User: The target is a glycoside hydrolase family protein from an unclassified Methylobacterium: MLVKALGEFAGASVEKCITREILDPTYVAFLDLAYNIGSGAFCRSTVVRKFNAGDRRGACDALLLFNKAGGKVIPGLTARRERERALCLKGI

The starting design is a 90-residue minibinder: DIRDEAKSIKRNADLKGISRMVSGLTTAFKNIKTLPRSRRRLIVKNLGASILENFLGFFERREAAGKLTPEERRIMERTKRALKLAAAAQ

Folding the sequences together gives this model.
């Protein structure tokens, strides 16, 4: 049930705005970002723009841009984005 | 203040959702090896851990501010136990 619900969130957020073949590590990294910033913001992001243009490494690097809460850089978000980037790169 | 009341109502609804998610992730990590090596298993290992880290951070900030309620403390402790299971599943 929980895994199914997370998959349905992914269909509503990641899969609907990604236009190129995507491998599981990159997909899960994107799903993690979409969970944290919302599906609308994810689909409008530099991450999606670069990925759909074929710039897979640039998309993974762009995950690092999402390290702020309330306008402030948050070290915990930076660490999470770095883990997401590492995961993302495994699927390019 | 209407804004303060709206924030309280939203926070209470979020707490119920957090509790439900912590329970689901606890079960998922306890049974992680029964999931096939697949997108779903990778989702649980990575997104699941990230979600639990968010919840713990939220509770720890409320504890530091002296605002942690007894119910929030019970959920925080469940979140800590789920994170131990997540670490063991790596």
């Amino acid at each position: 049930m929980l895994v199914k619900a997370l998959g349905e969130f992914a269909g509503a957020s990641v899969e609907k705005c990604i236009t190129r073949e995507i491998l599981d590590p990159t997909y899960v990294a994107f799903l993690d970002l979409a969970y944290n910033i919302g599906s609308g913001a994810f689909c409008r992001s530099t991450v999606v723009r670069k990925f759909n243009a074929g710039d897979r490494r640039g998309a993974c690097d762009a995950l690092l841009l999402f390290n702020k809460a309330g306008g402030k850089v948050i070290p915990g978000l930076t660490a999470r984005r770095e883990r997401e980037r590492a995961l993302c790169l495994k699927g390019i | 203040d209407i804004r303060d009341e709206a924030k309280s109502i939203k926070r209470n609804a979020d707490l119920k959702g957090i509790s439900r998610m912590v329970s689901g992730l606890t079960t998922a990590f306890k049974n992680i090896k029964t999931l096939p090596r697949s997108r779903r298993r990778l989702i649980v290992k990575n997104l699941g851990a990230s979600i639990l880290e968010n919840f713990l951070g939220f509770f720890e900030r409320r504890e530091a501010a002296g605002k942690l309620t007894p119910e929030e403390r019970r959920i925080m402790e469940r979140t800590k136990r789920a994170l131990k299971l997540a670490a063991a599943a790596q």

Where does it sit?

Reply: Mainly its third helix lies across a hydrophobic patch that includes target L6, V28, L31 and Y35, flanked by acidic E15 and D24 and basic R80 and R83. All structures and binding changes here are predictions, not measurements. Each variant is compared with the template, the best design so far.

User: What does I43F/L47R do?

Reply: Predicted affinity decreases. Both third-helix residues originally rest against target L6 and L31, and the variant has no reliable pose. Extra bulk and a charge probably suit this greasy patch poorly.

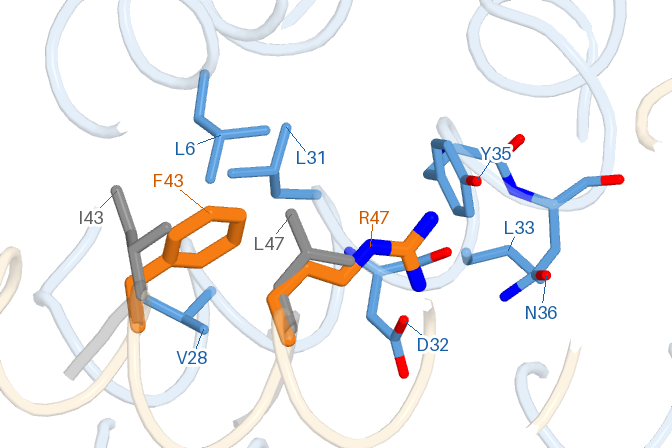
I43F/L47R overlaid on the template pose near target L6, L31 and Y35, with old side chains gray, new ones orange and target residues blue. Only one of the repeated predictions is pictured each time, with dashes for its possible hydrogen bonds; only those that persist from model to model count as bonds in the text.

User: And L47H/F55L?

Reply: It scores below the template, with uncertain placement. Binder F55 has no steady target contact, so I suspect polar histidine replaces L47 poorly against target L6, L31 and Y35.

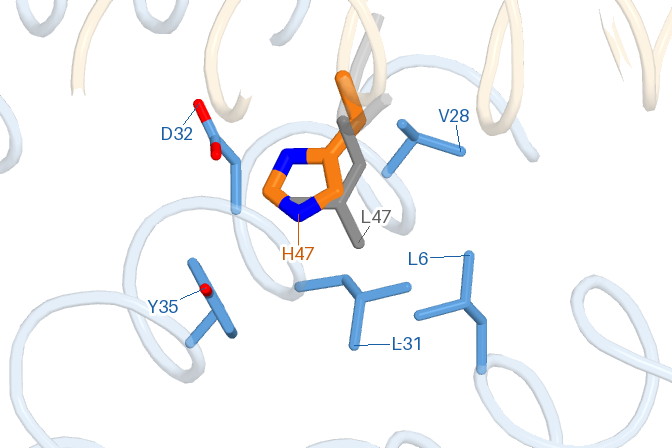
L47H overlaid on the template pose near target L6, L31 and Y35.

User: What about A6V/G24M?

Reply: Predicted affinity increases sharply, making this the template. In the binder's first helix, V6 grazes target Y35; in its second, M24 leans on target L2, which glycine only brushed. Binder I2 also gains target L2, L6 and F9. Wider hydrophobic coverage may explain the gain, though neither edit is isolated.

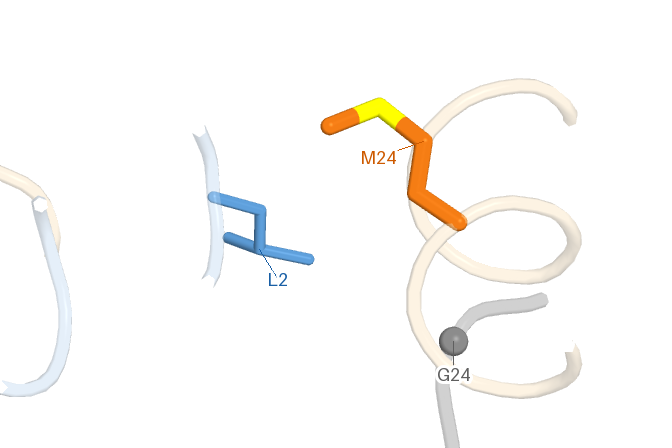
G24M beside target L2.

User: F29L/S38E/A49G?

Reply: It scores far below the template and lacks a dependable pose. None of these binder positions had steady target contacts, so contacts don't explain it. Glycine might destabilize the third helix.

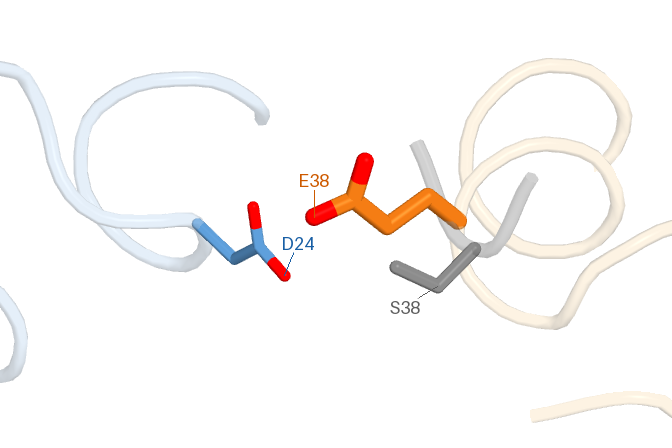
S38E overlaid on the template pose near target D24.

User: How does R39E/L42F/V44T fare?

Reply: It is computed to be strongly unfavorable, with no trustworthy pose. Binder R39 formed a salt bridge with target D24, which glutamate would probably repel. The other edits alter hydrophobic contacts, binder L42 with target V28 and binder V44 with target V3 and L6.

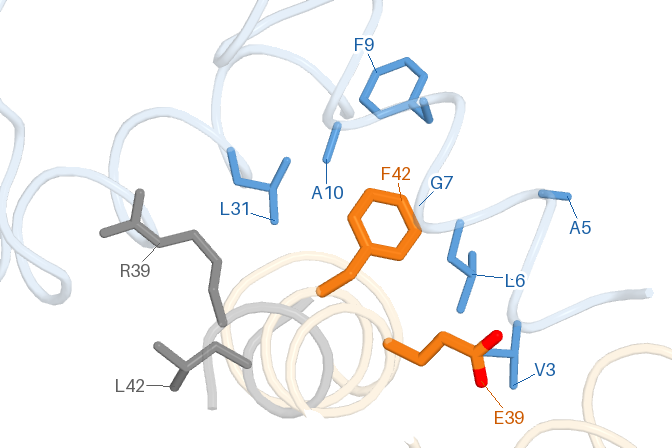
R39E/L42F overlaid on the template pose, with target V3, L6, F9 and L31.

User: And R39Q/L47I/G48D?

Reply: Predicted affinity decreases steeply, and placement is unresolved. In the binder, Q39 cannot keep the salt bridge, I47 reshapes a central hydrophobic contact, and D48 brings charge near target L6. Any could contribute.

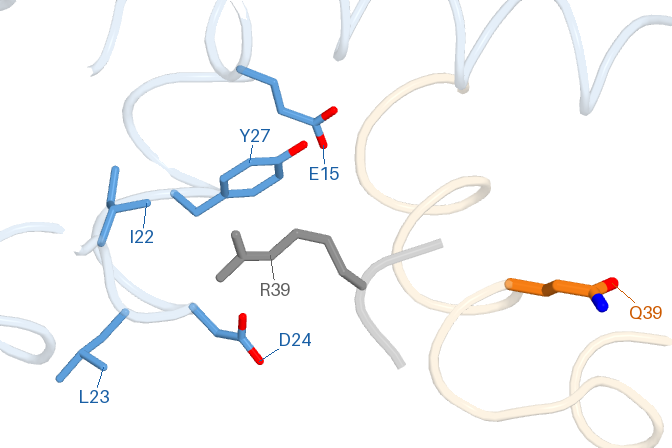
R39Q overlaid on the template pose near target E15, I22, D24 and Y27.

User: What happens with N46Y/A49G?

Reply: The variant scores well below the template. Binder position 46 trades target V28 for L87, and binder R39 loses its hydrogen bond to the target I22 backbone. G49 makes no steady contact, but this second loss involving A49G hints that the helix prefers alanine.

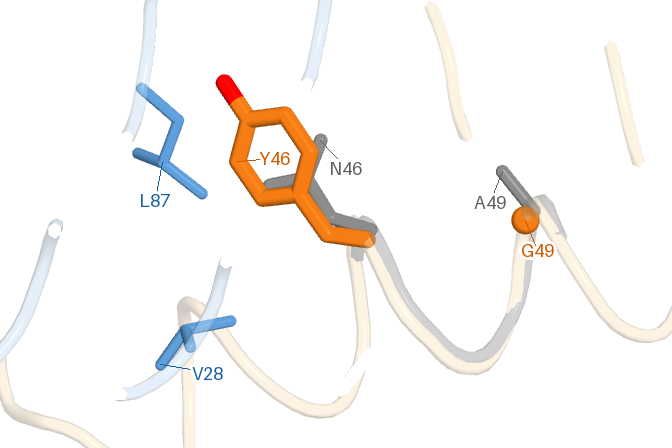
N46Y/A49G with target V28 and L87, the old binder overlaid on the new pose.

User: R3H/L35A/L47I?

Reply: The combination is computed to be very unfavorable, without a credible pose. Binder R3, in the first helix, hydrogen-bonded to the backbone of target Y35 and N36, and histidine may be too short for that. The binder's loop residue L35 only skimmed target V3, while L47I again disturbs the central patch.

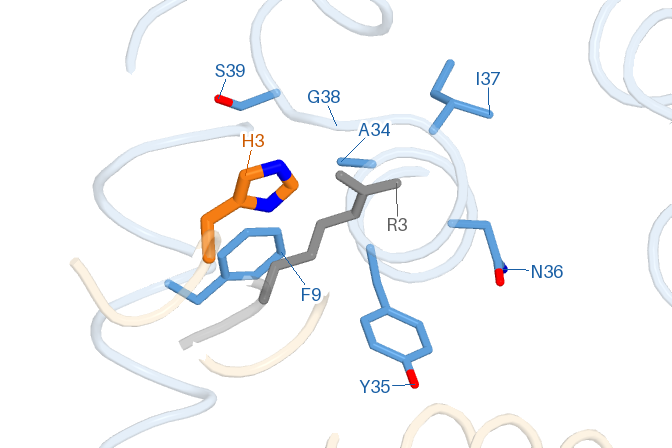
R3H near target F9, Y35, N36 and G38.

User: What of I2Q/L42M?

Reply: Predicted affinity decreases substantially. Binder I2 nestled against target L2, L6 and F9, whereas glutamine merely brushes target A5, and neighboring R3 loses its backbone hydrogen bonds. Binder M42 retains target D24 and V28, so the lost hydrophobic contact seems the likelier cause.

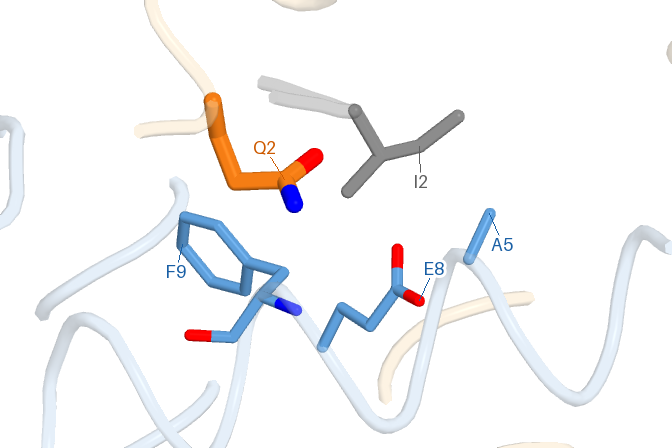
I2Q near target A5, E8 and F9, the old binder overlaid on the new pose.

User: And R3K/M24I/L42E?

Reply: This scores far below the template, and its pose is uncertain. Lysine keeps binder R3's charge but offers fewer hydrogen-bond donors, binder I24 changes the shape facing target L2, and binder E42 would put an acid beside target D24.

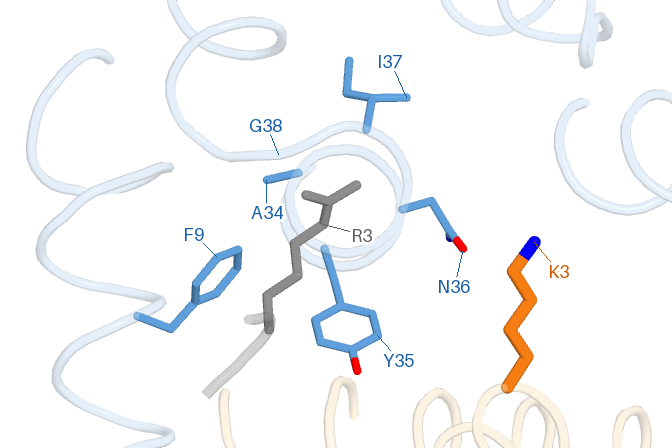
R3K overlaid on the template pose near target F9, Y35 and N36.

User: How about R3L/L25D/N46I?

Reply: It is computed to be highly unfavorable, with no settled pose. Leucine cannot make binder R3's side-chain hydrogen bonds, and L25D puts charge against target L2. N46I alters a contact with target V28, but the effects are inseparable.

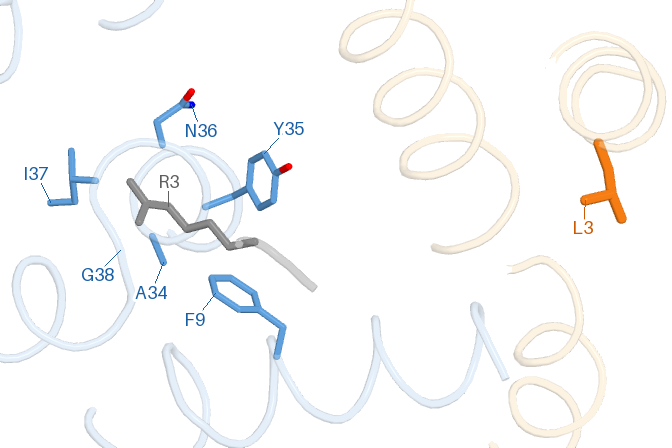
R3L overlaid on the template pose near target F9, Y35 and N36.

User: I43V/G48M/S50H?

Reply: Predicted affinity decreases markedly. Binder M48 reaches target L6, and H50 keeps serine's hydrogen bonds to target D32 and R80. However, the smaller V43 loses target L6 and A10, and binder I2 loses target F9. The added bulk may not compensate for a looser hydrophobic fit.

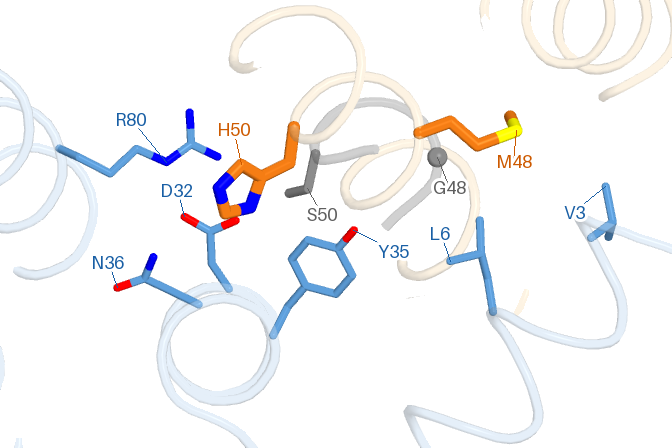
G48M/S50H near target L6, D32, Y35 and R80.

User: What does M24G/N46Y/N54D do?

Reply: It scores above the template and replaces it. Binder D54 hydrogen-bonds to and rests against target Y35, which asparagine only grazed, a plausible source of the gain. Binder Y46 keeps the contact with target V28, while G24 largely gives up target L2. So methionine seems dispensable here, and Y46 is tolerable, adding suspicion to A49G.

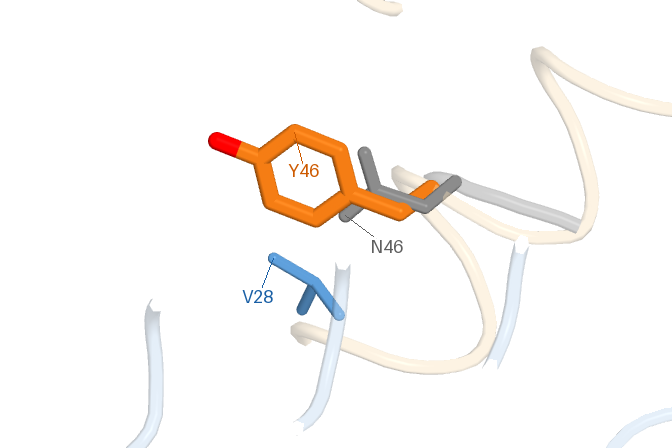
N46Y beside target V28.

User: And F29L/S38E/R40D?

Reply: Predicted affinity increases, and this becomes the template. The edited residues hardly explain why: binder L29 and D40 make no steady contact, and E38 sits near like-charged target D24. Elsewhere, binder R39 gains a salt bridge to target E15, and binder D1 and I2 gain target F9 and L6, respectively. F29L/S38E earlier accompanied A49G, again implicating that glycine.

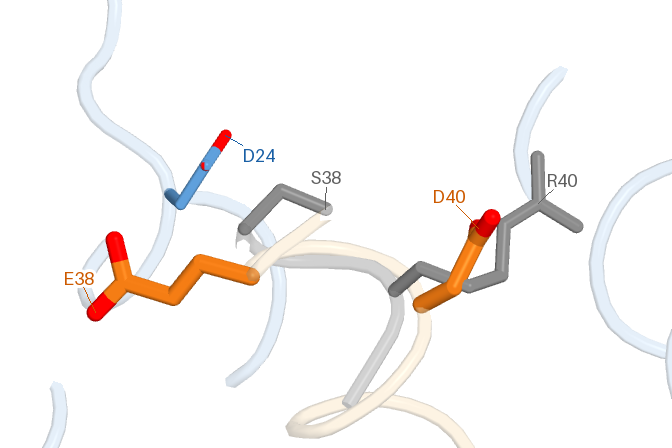
S38E/R40D near target D24, the old binder overlaid on the new pose.

User: R39D/I43E/E53V?

Reply: The variant is computed to be strongly unfavorable and cannot be placed reliably. It removes the salt bridges from binder R39 to target E15 and D24, and from binder E53 to target R80 and R83. I43E also puts charge where isoleucine met target L6, V28 and L31.

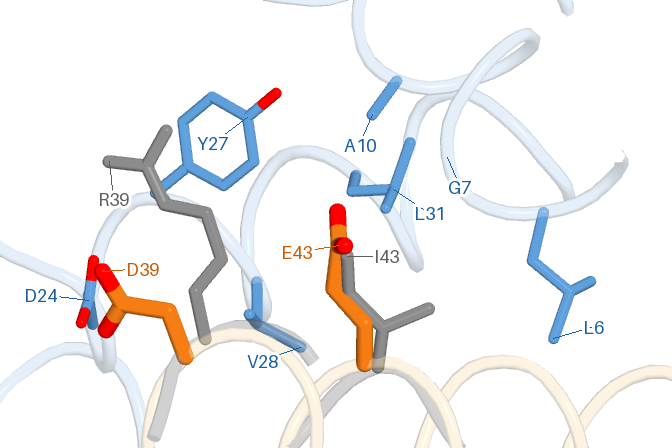
R39D/I43E overlaid on the template pose near target L6, D24, V28 and L31.

User: What about M21L/L42M?

Reply: It scores below the template. Binder position 21 only skims target L2 either way. Binder M42 keeps target D24 and V28 but loses P25, and binder R39 loses its bridge to target E15. Leucine's branched shape may fit position 42 better.

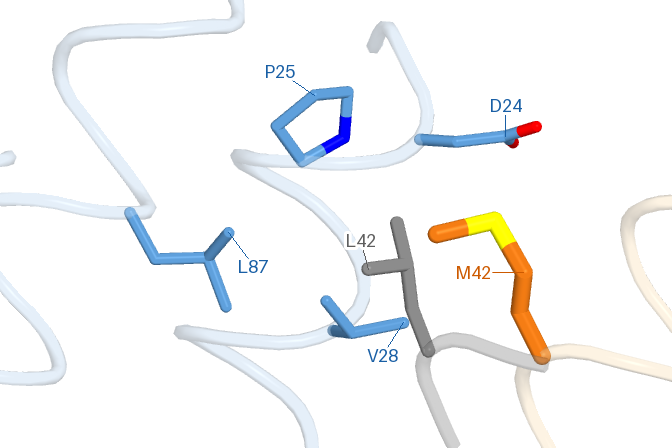
L42M near target D24, P25, V28 and L87.

User: And L25M/S50W/I51E?

Reply: Predicted affinity decreases greatly. Binder M25 still meets target L2. Binder W50 spreads over target D32, R80, R83, E84 and L87 but loses serine's hydrogen bonds, while E51 swaps target Y35 for a salt bridge with R80. Binder I2 loses target L6 and F9, suggesting that the new contacts come at the expense of the overall fit.

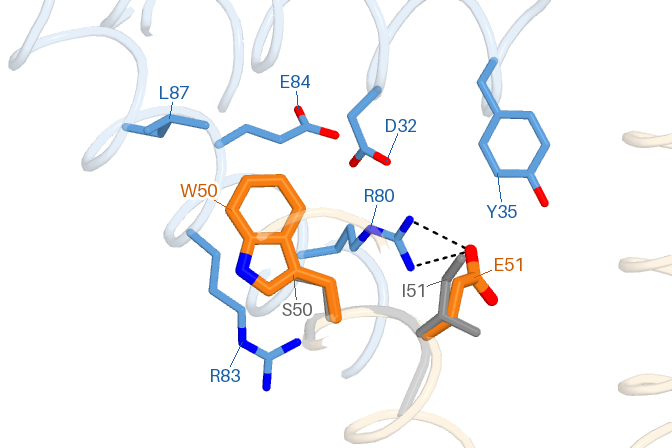
S50W/I51E near target D32, Y35, R80 and R83, the old binder overlaid on the new pose.

User: Which design comes out best?

Reply: The template carrying A6V/F29L/S38E/R40D/N46Y/N54D scores far above the start, with a confidently predicted interface: DIRDEVKSIKRNADLKGISRMVSGLTTALKNIKTLPRERDRLIVKYLGASILEDFLGFFERREAAGKLTPEERRIMERTKRALKLAAAAQ

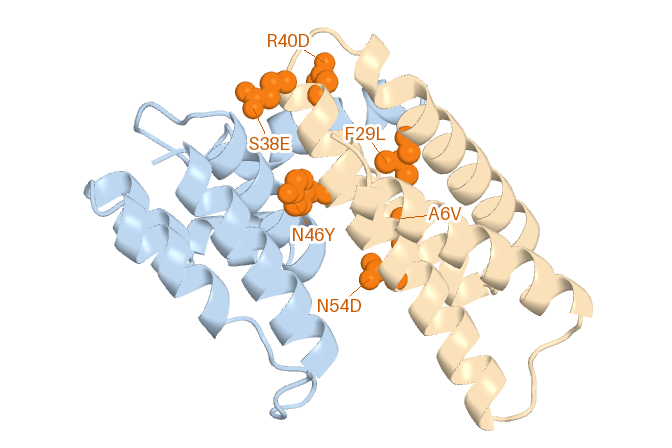
The final complex, with the target pale blue, the binder pale orange and side chains that differ from the start as orange spheres.

User: What does this target want from a binder?

Reply: The predictions favor an aliphatic center, with binder I2, L42, I43, L47 and I51 covering target L6, F9, V28, L31 and Y35, and binder L25 against target L2.

Around it, they favor complementary polar side chains: binder R39 for target E15 and D24, and binder E53 and D54 for the basic R80/R83 patch. Binder R3 and D54 hydrogen-bond to target Y35, and small, polar S50 to target D32 and R83. Binder Y46 ends up against target R83 and L87.

They disfavor charged or polar residues in the hydrophobic center, replacing binder R3 or R39, bulky rings at position 50 and glycine at 49. Because every variant combines edits, these preferences for individual positions remain inferences.